# Shaping a minibinder for a Vibrio phage protein

Our target was an HK97 gp10 family phage protein from Vibrio: MAIKKSIGMSMESDKIMARLHRIGERVQKHSLDVMRRYAARVEKLAKLNVPVEDFHVEDAIVSQEKRTGQNRRVEITVGVDPDLLRQFSGQDYDYSIWLHESQYNLGELSAYKATLVASEDPRASVGNKFVERALYAVEDEAIRETKKAVKKAIKG

Our starting design was an 89-residue minibinder: MTAKEIIKLINRLFSKLKKDYAKRLEEAEKAGEDAELPDEFFQQLDLILILLEQAIDVAETQEEIQSIIDIVMSPKDLVDDVQRRIDMN

Predicted complex (target, then binder):
């Protein structure tokens, strides 16, 4: 094909579209940076909140990233990885669901842990719903930090 | 206006903007000429950026913030698609 048959937008139009593209990239990068910090805080707090007998559930709490929405959206989840829990515990089923959702009394080791966690994080409390409670504990901060990051990225 | 109302307005404006952009590119390809965006396009873009700042200021939930992120990310697909169409073979 001859070079003069190449089709494109005008230079001014291309500059504006490139600006929009760069704003989108900055928004994605900045919001992902905040999401990663938020996920790390949720993970750490969930590990403080989880009841303990042999540390298998605590050690299986991880953050995982995946892309969705045609690879444009990044989701970060915090939770018990059932494959890691199976590997650590030697059991074939995921008992962490029961541990998270049920109501129960703490065993001796968990009760001892409960006396210690407040010095690490005053929001920590050993018991059920250890991931859910960690998420809610930091949610307002994560929202505020994400808003700041997005606003900064839009303005440049 | 609430964040949801501002987001709805932005979505309508962006939808119109994307359609106008794609139509002009298609017409330029048929004519063998470079496309030119009208002045109204740039004015609408400036309005959308102002509305995005207003929306993020009043957003209260992660869902609202994610909607704003998704809107800002949507032009990337349009620009990438245009570049692929006008690439040298």
């Amino acid at each position: 094909m001859a070079i003069k048959k190449s089709i494109g937008m005008s230079m001014e139009s291309d500059k504006i579209m490139a600006r929009l593209h760069r704003i989108g990239e900055r928004v994605q990068k900045h919001s992902l940076d905040v999401m990663r910090r938020y996920a790390a805080r949720v993970e750490k707090l969930a590990k403080l909140n989880v009841p303990v007998e042999d540390f298998h559930v605590e050690d299986a709490i991880v953050s995982q990233e995946k892309r969705t929405g045609q690879n444009r959206r990044v989701e970060i989840t915090v939770g018990v990885d059932p494959d890691l829990l199976r590997q650590f515990s030697g059991q074939d089923y995921d008992y962490s669901i029961w541990l998270h959702e049920s109501q129960y009394n703490l065993g001796e080791l968990s009760a001892y842990k409960a006396t210690l966690v407040a010095s690490e994080d005053p929001r920590a409390s050993v018991g059920n719903k250890f991931v859910e409670r960690a998420l809610y504990a930091v949610e307002d901060e994560a929202i505020r930090e994400t808003k700041k990051a997005v606003k900064k990225a839009i303005k440049g | 206006m609430t964040a949801k109302e501002i987001i709805k307005l932005i979505n309508r404006l962006f939808s119109k903007l994307k359609k106008d952009y794609a139509k002009r590119l298609e017409e330029a390809e048929k004519a063998g000429e470079d496309a030119e965006l009208p002045d109204e396009f740039f004015q609408q873009l400036d309005l959308i950026l102002i509305l995005l700042e207003q929306a993020i200021d009043v957003a209260e939930t992660q869902e609202e913030i994610q909607s704003i992120i998704d809107i800002v990310m949507s032009p990337k697909d349009l620009v990438d698609d245009v570049q692929r169409r006008i690439d040298m073979n």

Let's begin with the site. The binder's second and third helices lay against a helical target surface, with hydrophobic residues such as Leu20, Val27 and Val150 bordered by Arg72, Arg73, Lys147 and Lys151. The loop after the binder's first helix met the target around Met9. Keep in mind that every structure and binding effect here was computed, so these were presumably reasonable guesses and never measurements.

## 1. G32M+A35S+D57V+K76Y

So here's the deal with G32M+A35S+D57V+K76Y: it was predicted to bind far worse than the starting design. Binder Asp57 had formed a salt bridge with target Lys151, Lys76 had hydrogen-bonded to target His21, and Ala35 had paired with the target's backbone, while Gly32 had no steady partner. The mutant couldn't be placed reliably, and we couldn't blame any one swap.

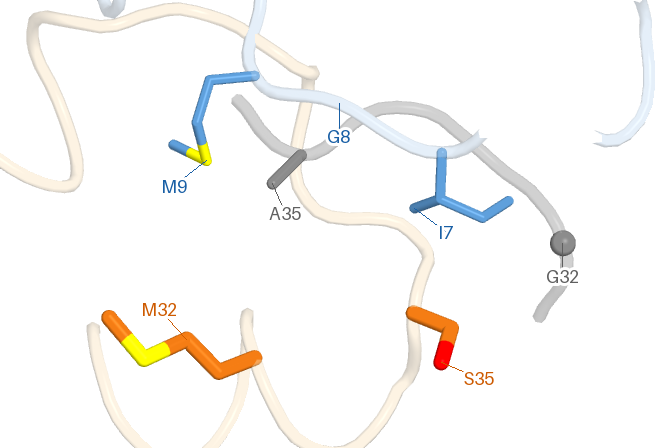
A35S and G32M laid onto the earlier pose near target Ile7, Gly8 and Met9, with old side chains gray, new ones orange and target residues blue. These views use one predicted model apiece and draw its polar contacts as dashes; the text goes by what most predictions agree on, which may be fewer bonds.

## 2. L37I+I56V+Q66K+M73L

The L37I+I56V+Q66K+M73L mutant was expected to associate about as readily as the starting design, which we kept. The smaller binder Val56 retained only target Lys151, Leu73 retained only target Gln28, and Lys66 put a positive charge beside target Arg73. Meanwhile the binder shifted, and its Ile37 and first helix reached the target's N-terminus. Those gains may have offset the losses.

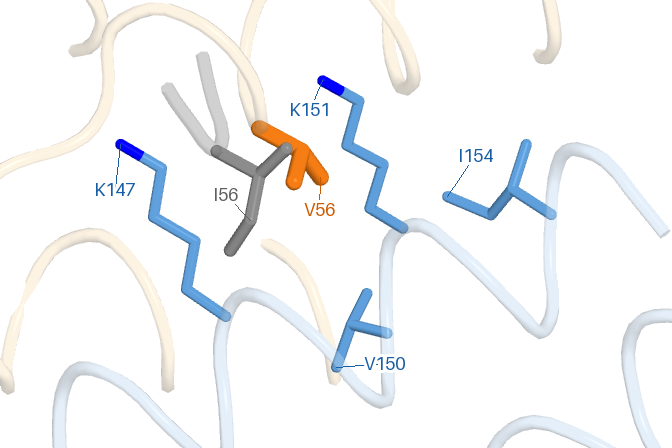
I56V beside target Lys147, Val150, Lys151 and Ile154.

## 3. A35H+E36N

Here's what A35H+E36N did to this binder: it left predicted affinity about unchanged. In the binder's loop, His35 kept a backbone hydrogen bond to target Ser10 but lost alanine's link to target Gly8. Binder Glu36 had only grazed the target, so the unengaged Asn36 probably gave up little. Neither swap was kept.

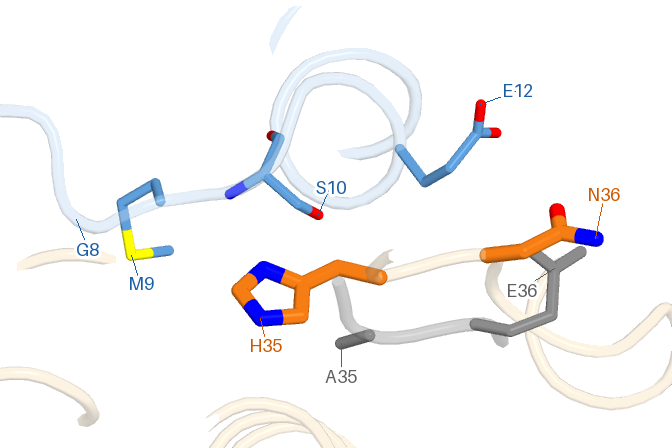
A35H+E36N near target Gly8, Met9 and Ser10, with the old binder laid onto the new pose.

## 4. Q62T

The deal with Q62T was that modelled binding stayed about the same, so we didn't carry it forward. In the binder's third helix, Gln62 had brushed target Ile143 and Thr146, and the shorter threonine brushed only Ile143. The pose shifted and traded contacts elsewhere, apparently for no net benefit.

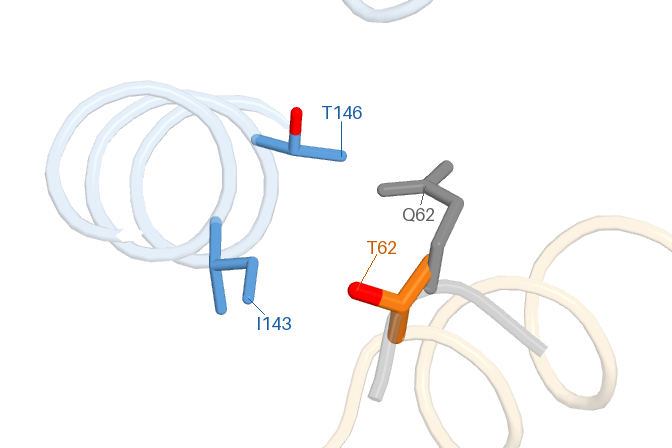
Q62T beside target Ile143 and Thr146.

## 5. I65V

The I65V mutant was predicted to associate about as readily as the starting design, and was set aside. Valine, a carbon smaller, preserved this third-helix position's contact with target Lys147 and added target Thr146. That suggested isoleucine's full bulk wasn't needed here.

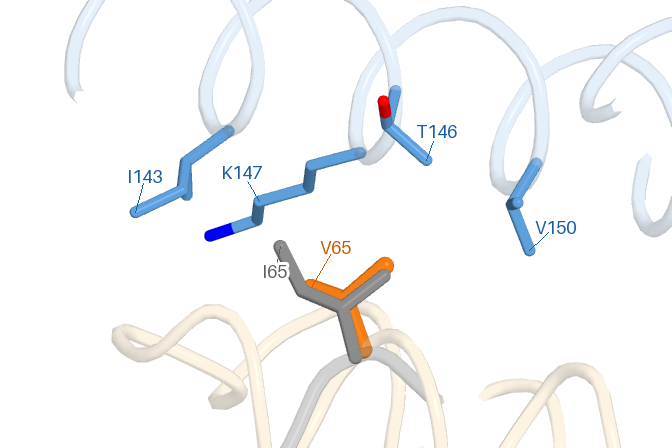
I65V among target Ile143, Thr146, Lys147 and Val150.

## 6. D70P+K76R

Here's what D70P+K76R did: it lowered predicted affinity relative to the starting design. Binder Pro70 gave up aspartate's salt bridge with target Arg73, and proline tends to disrupt helices like this one. Binder Arg76 reached target Leu20 and Gly24 but came near the like charge of target Arg72. Either swap could have been responsible.

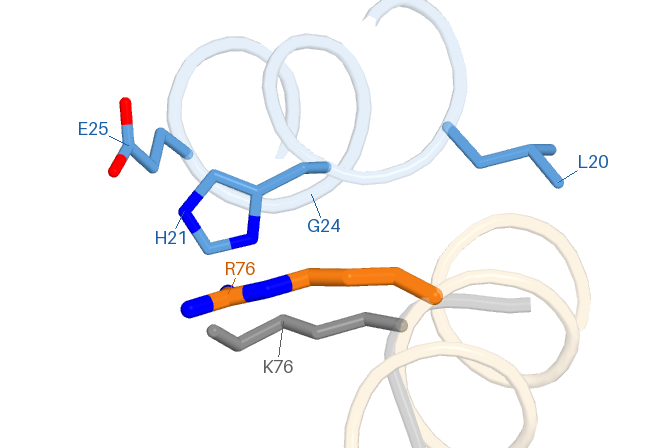
K76R beside target Leu20, His21, Gly24 and Glu25.

## 7. G32A

So here's the deal with G32A: it was computed to bind worse than the starting design. Binder Gly32 had no steady target contact and the mutant had no dependable pose, so contacts didn't explain this. Perhaps the loop needed backbone angles that glycine adopts more easily.

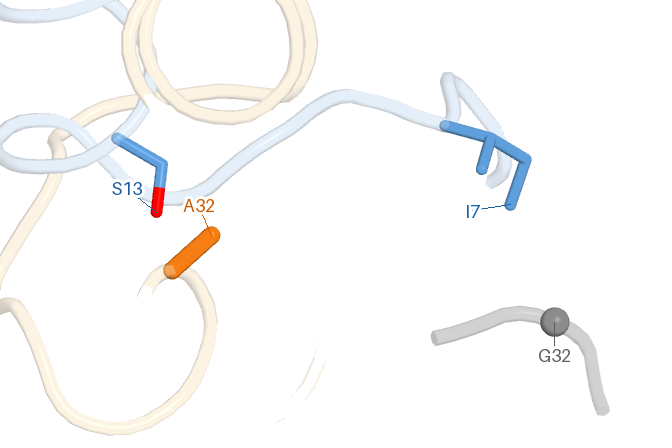
G32A laid onto the earlier pose, with target Ile7 and Ser13.

## 8. Y21H+L52F+A59F+D77F

The Y21H+L52F+A59F+D77F mutant was expected to associate far less readily than the starting design. Binder Tyr21 had rested against target Met9 and Met17, and Asp77 had paired with target Arg72. Losing those interactions could have hurt, as could crowding from the new rings at binder positions 52 and 59. With no trustworthy placement, the cause stayed open.

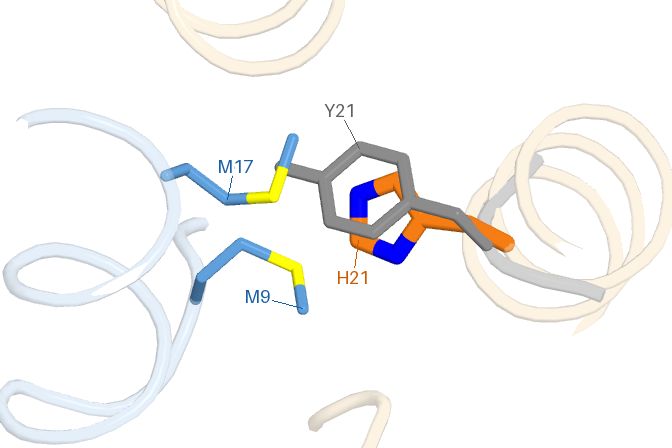
Y21H laid onto the earlier pose beside target Met9 and Met17.

## 9. L37A

Here's what L37A did to the starting design: it sharply lowered predicted affinity. From the binder's loop, Leu37 had nestled against target Met9 and Ser13, and with alanine no convincing complex emerged. Since isoleucine had been tolerated in mutant 2, the position seemed to need a sizeable hydrophobic side chain.

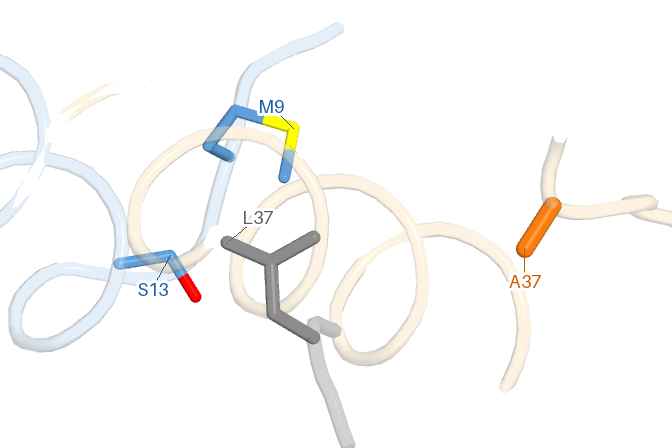
L37A laid onto the earlier pose beside target Met9 and Ser13.

## 10. L45N

With L45N, the deal was that modelled binding stayed about the same, and the starting design remained the best design so far. In the binder's second helix, Leu45 had leaned on target Ile16 and Leu20, which polar asparagine only skimmed. A new salt bridge from binder Asp81 to target Arg72 may have compensated.

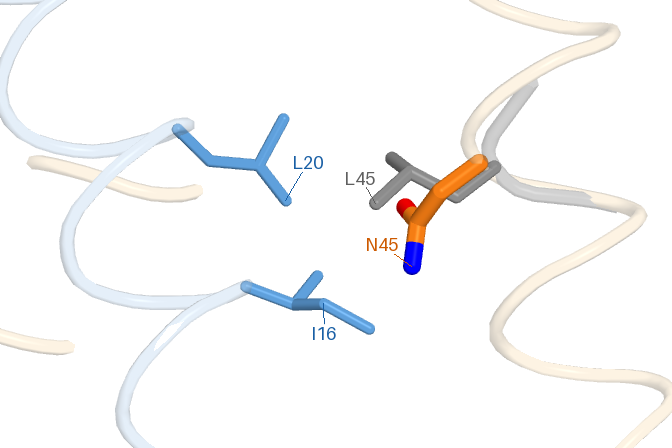
L45N beside target Ile16 and Leu20.

## 11. I86D

The I86D mutant was predicted to associate more readily, and it became the best design so far. Late in the binder's third helix, Ile86 had grazed target Ser6 and Ile7, while Asp86 had no steady partner. The benefit was presumably indirect: the pose shifted, binder Lys76 met target Glu25, and binder Asp81 paired with target Arg72.

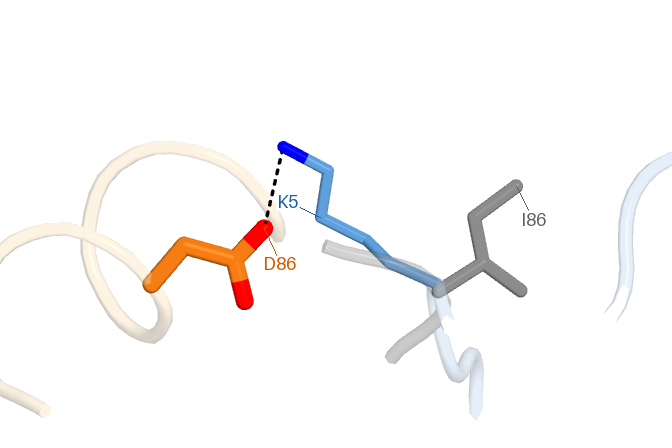
I86D near target Lys5, with the old binder laid onto the new pose.

## 12. I56V+D57W+A59K+D80T

Here's what I56V+D57W+A59K+D80T did to the I86D design: it greatly lowered predicted affinity. Binder Ile56, Asp57 and Ala59 had gripped the target helix around Lys147, and Asp80 had hydrogen-bonded to target His21. No reliable pose emerged, but removing an acid and adding a lysine beside the target's lysines plausibly contributed.

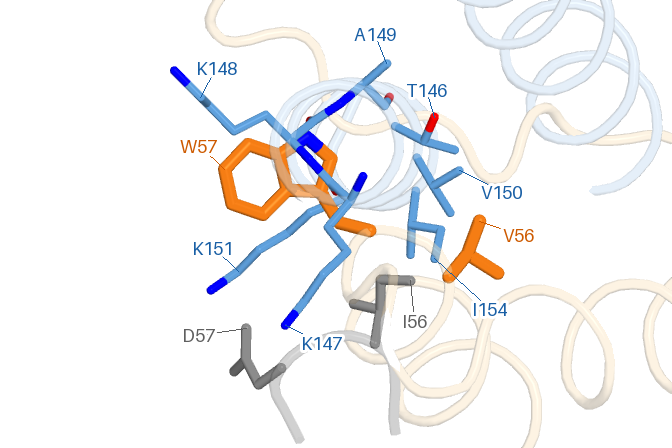
D57W and I56V laid onto the earlier pose near target Lys147, Val150, Lys151 and Ile154.

## 13. L49R

So here's the deal with L49R: it was predicted to bind worse than the I86D design. In the binder's second helix, Leu49 had lightly touched target Arg19, Leu20, Ile23 and Ile154. Arginine put its positive charge near target Arg19, and the pose shifted. In this setting, the likely repulsion apparently came without packing to repay it.

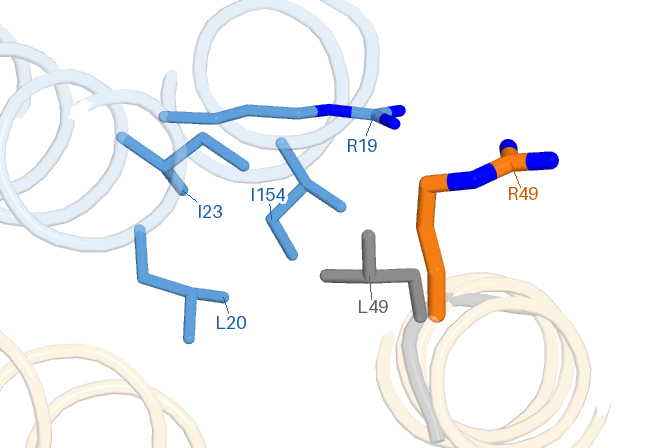
L49R among target Arg19, Leu20, Ile23 and Ile154.

## 14. I68F+K76V

The I68F+K76V mutant was expected to associate far less readily than the I86D design. In the binder's third helix, Phe68 settled against target Val150 and Ile154, while Val76 lost lysine's contact with target Glu25 and its hydrogen bond to target Gln28. Binder Val72 also lost target Ile154. The ring may have displaced useful packing, or the lysine may have been missed.

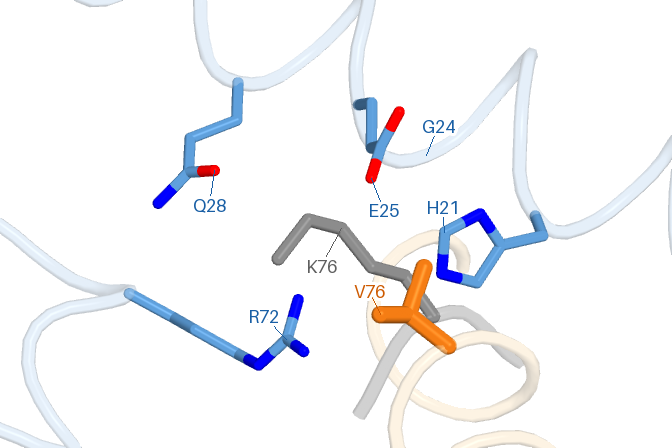
K76V near target His21, Gly24, Glu25, Gln28 and Arg72.

## 15. I65N+V82I

Here's what I65N+V82I did: it raised predicted affinity, and both swaps joined I86D in the best design so far. Binder Asn65 stayed against target Thr146 and Lys147 and hydrogen-bonded to the backbone of target Ile143, which isoleucine's side chain couldn't do. Farther along the third helix, Ile82 reached target Ile3 and Met17, where valine had made no steady contact. The shifted binder also engaged target Met1 and Ala2. We couldn't divide the credit between the swaps.

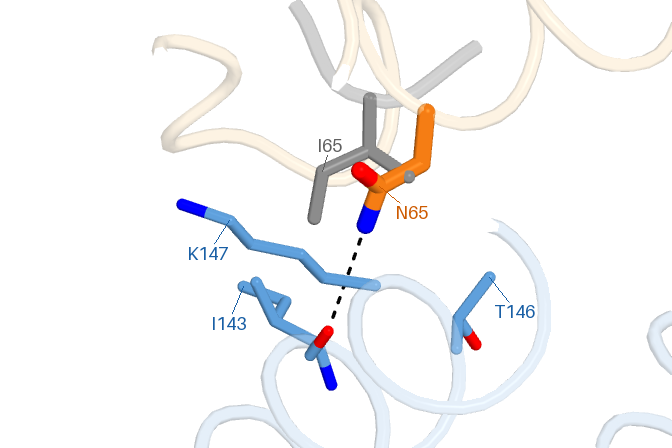
I65N beside target Ile143, Thr146 and Lys147.

## 16. D34N+L49R+D86I+N89V

The deal with D34N+L49R+D86I+N89V was that it was predicted to bind better than the best design so far, so all four swaps were kept. The restored binder Ile86 lay against target Ile3 and Lys5, where aspartate had only grazed Ile3. In the binder's loop, Asn34 lost a hydrogen bond to target Ala2 but added contact with target Lys4. Binder position 89 stayed marginal.

Notice that binder Arg49 still sat near the charge of target Arg19, but now also nestled against that residue and target Ile23. Earlier predictions had gone against both Arg49 and Ile86. Perhaps the shifted pose suited them, or perhaps the other swaps covered their cost.

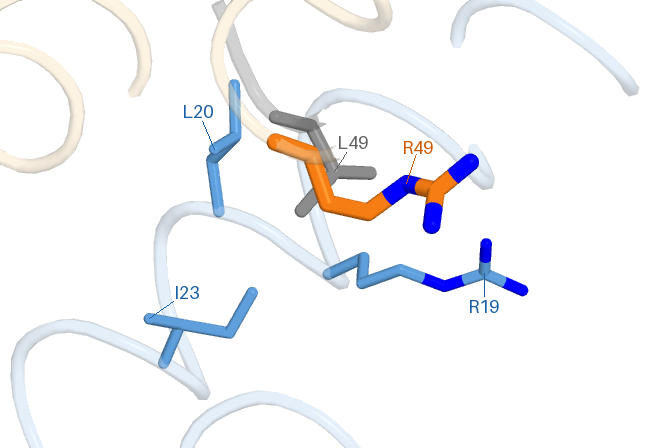
L49R beside target Arg19, Leu20 and Ile23.

## 17. D39N

The D39N mutant was computed to associate about as readily as the best design so far, and wasn't kept. Early in the binder's second helix, Asp39 had brushed target Met9, and asparagine brushed target Gly8 and Ser10 instead. The charge seemed to matter little at this edge.

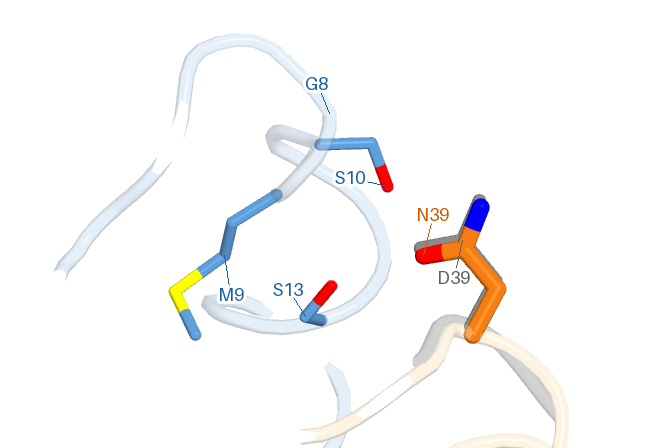
D39N near target Gly8, Met9, Ser10 and Ser13.

## What this target wanted

The overall best was mutant 16, predicted to bind far better than the start, with a confidently modelled interface. Because position 86 had reverted, its net swaps were D34N+L49R+I65N+V82I+N89V.

Here was its sequence: MTAKEIIKLINRLFSKLKKDYAKRLEEAEKAGENAELPDEFFQQLDLIRILLEQAIDVAETQEENQSIIDIVMSPKDLVDDIQRRIDMV

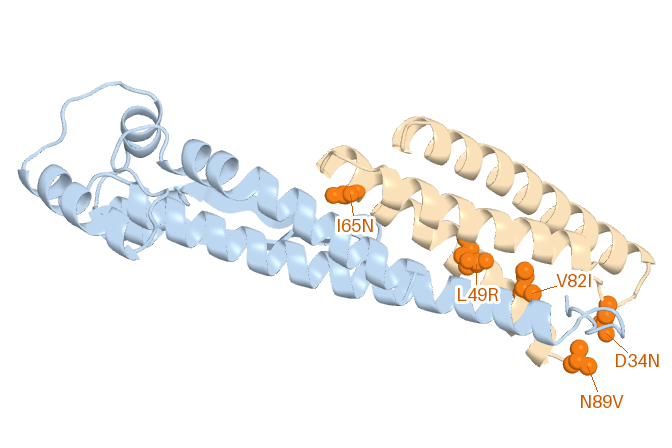
The whole final complex, with the target pale blue, the binder pale orange and side chains that differ from the start as orange spheres.

So what should you take home? The predictions favored a hydrophobic center, with binder Phe42, Ile56, Ile69, Val72 and Val79 covering the target's helices around Met17, Val27 and Val150. Around it they favored polar partners: binder Asp57 for target Lys151 and Lys155, Asp77 for target Arg72, and a long Lys76 beside target Glu25. Binder position 65 accepted valine, and a hydrogen-bonding asparagine there was part of a predicted gain.

The later predictions also favored holding the target's N-terminal tail, with hydrophobic binder Leu25, Ile82 and Ile86 around target Ile3, and backbone hydrogen bonds from binder Ala35 and Arg85.

As for what to avoid, single swaps argued against replacing binder Gly32 or shrinking Leu37. Combined swaps argued, less directly, against losing the binder's acids at 57 and 77, replacing Lys76, or putting proline at 70. And positive charge near the target's own basic residues called for care: binder Arg49 appeared in a favored design only alongside other swaps, in a pose where it also had something to rest against.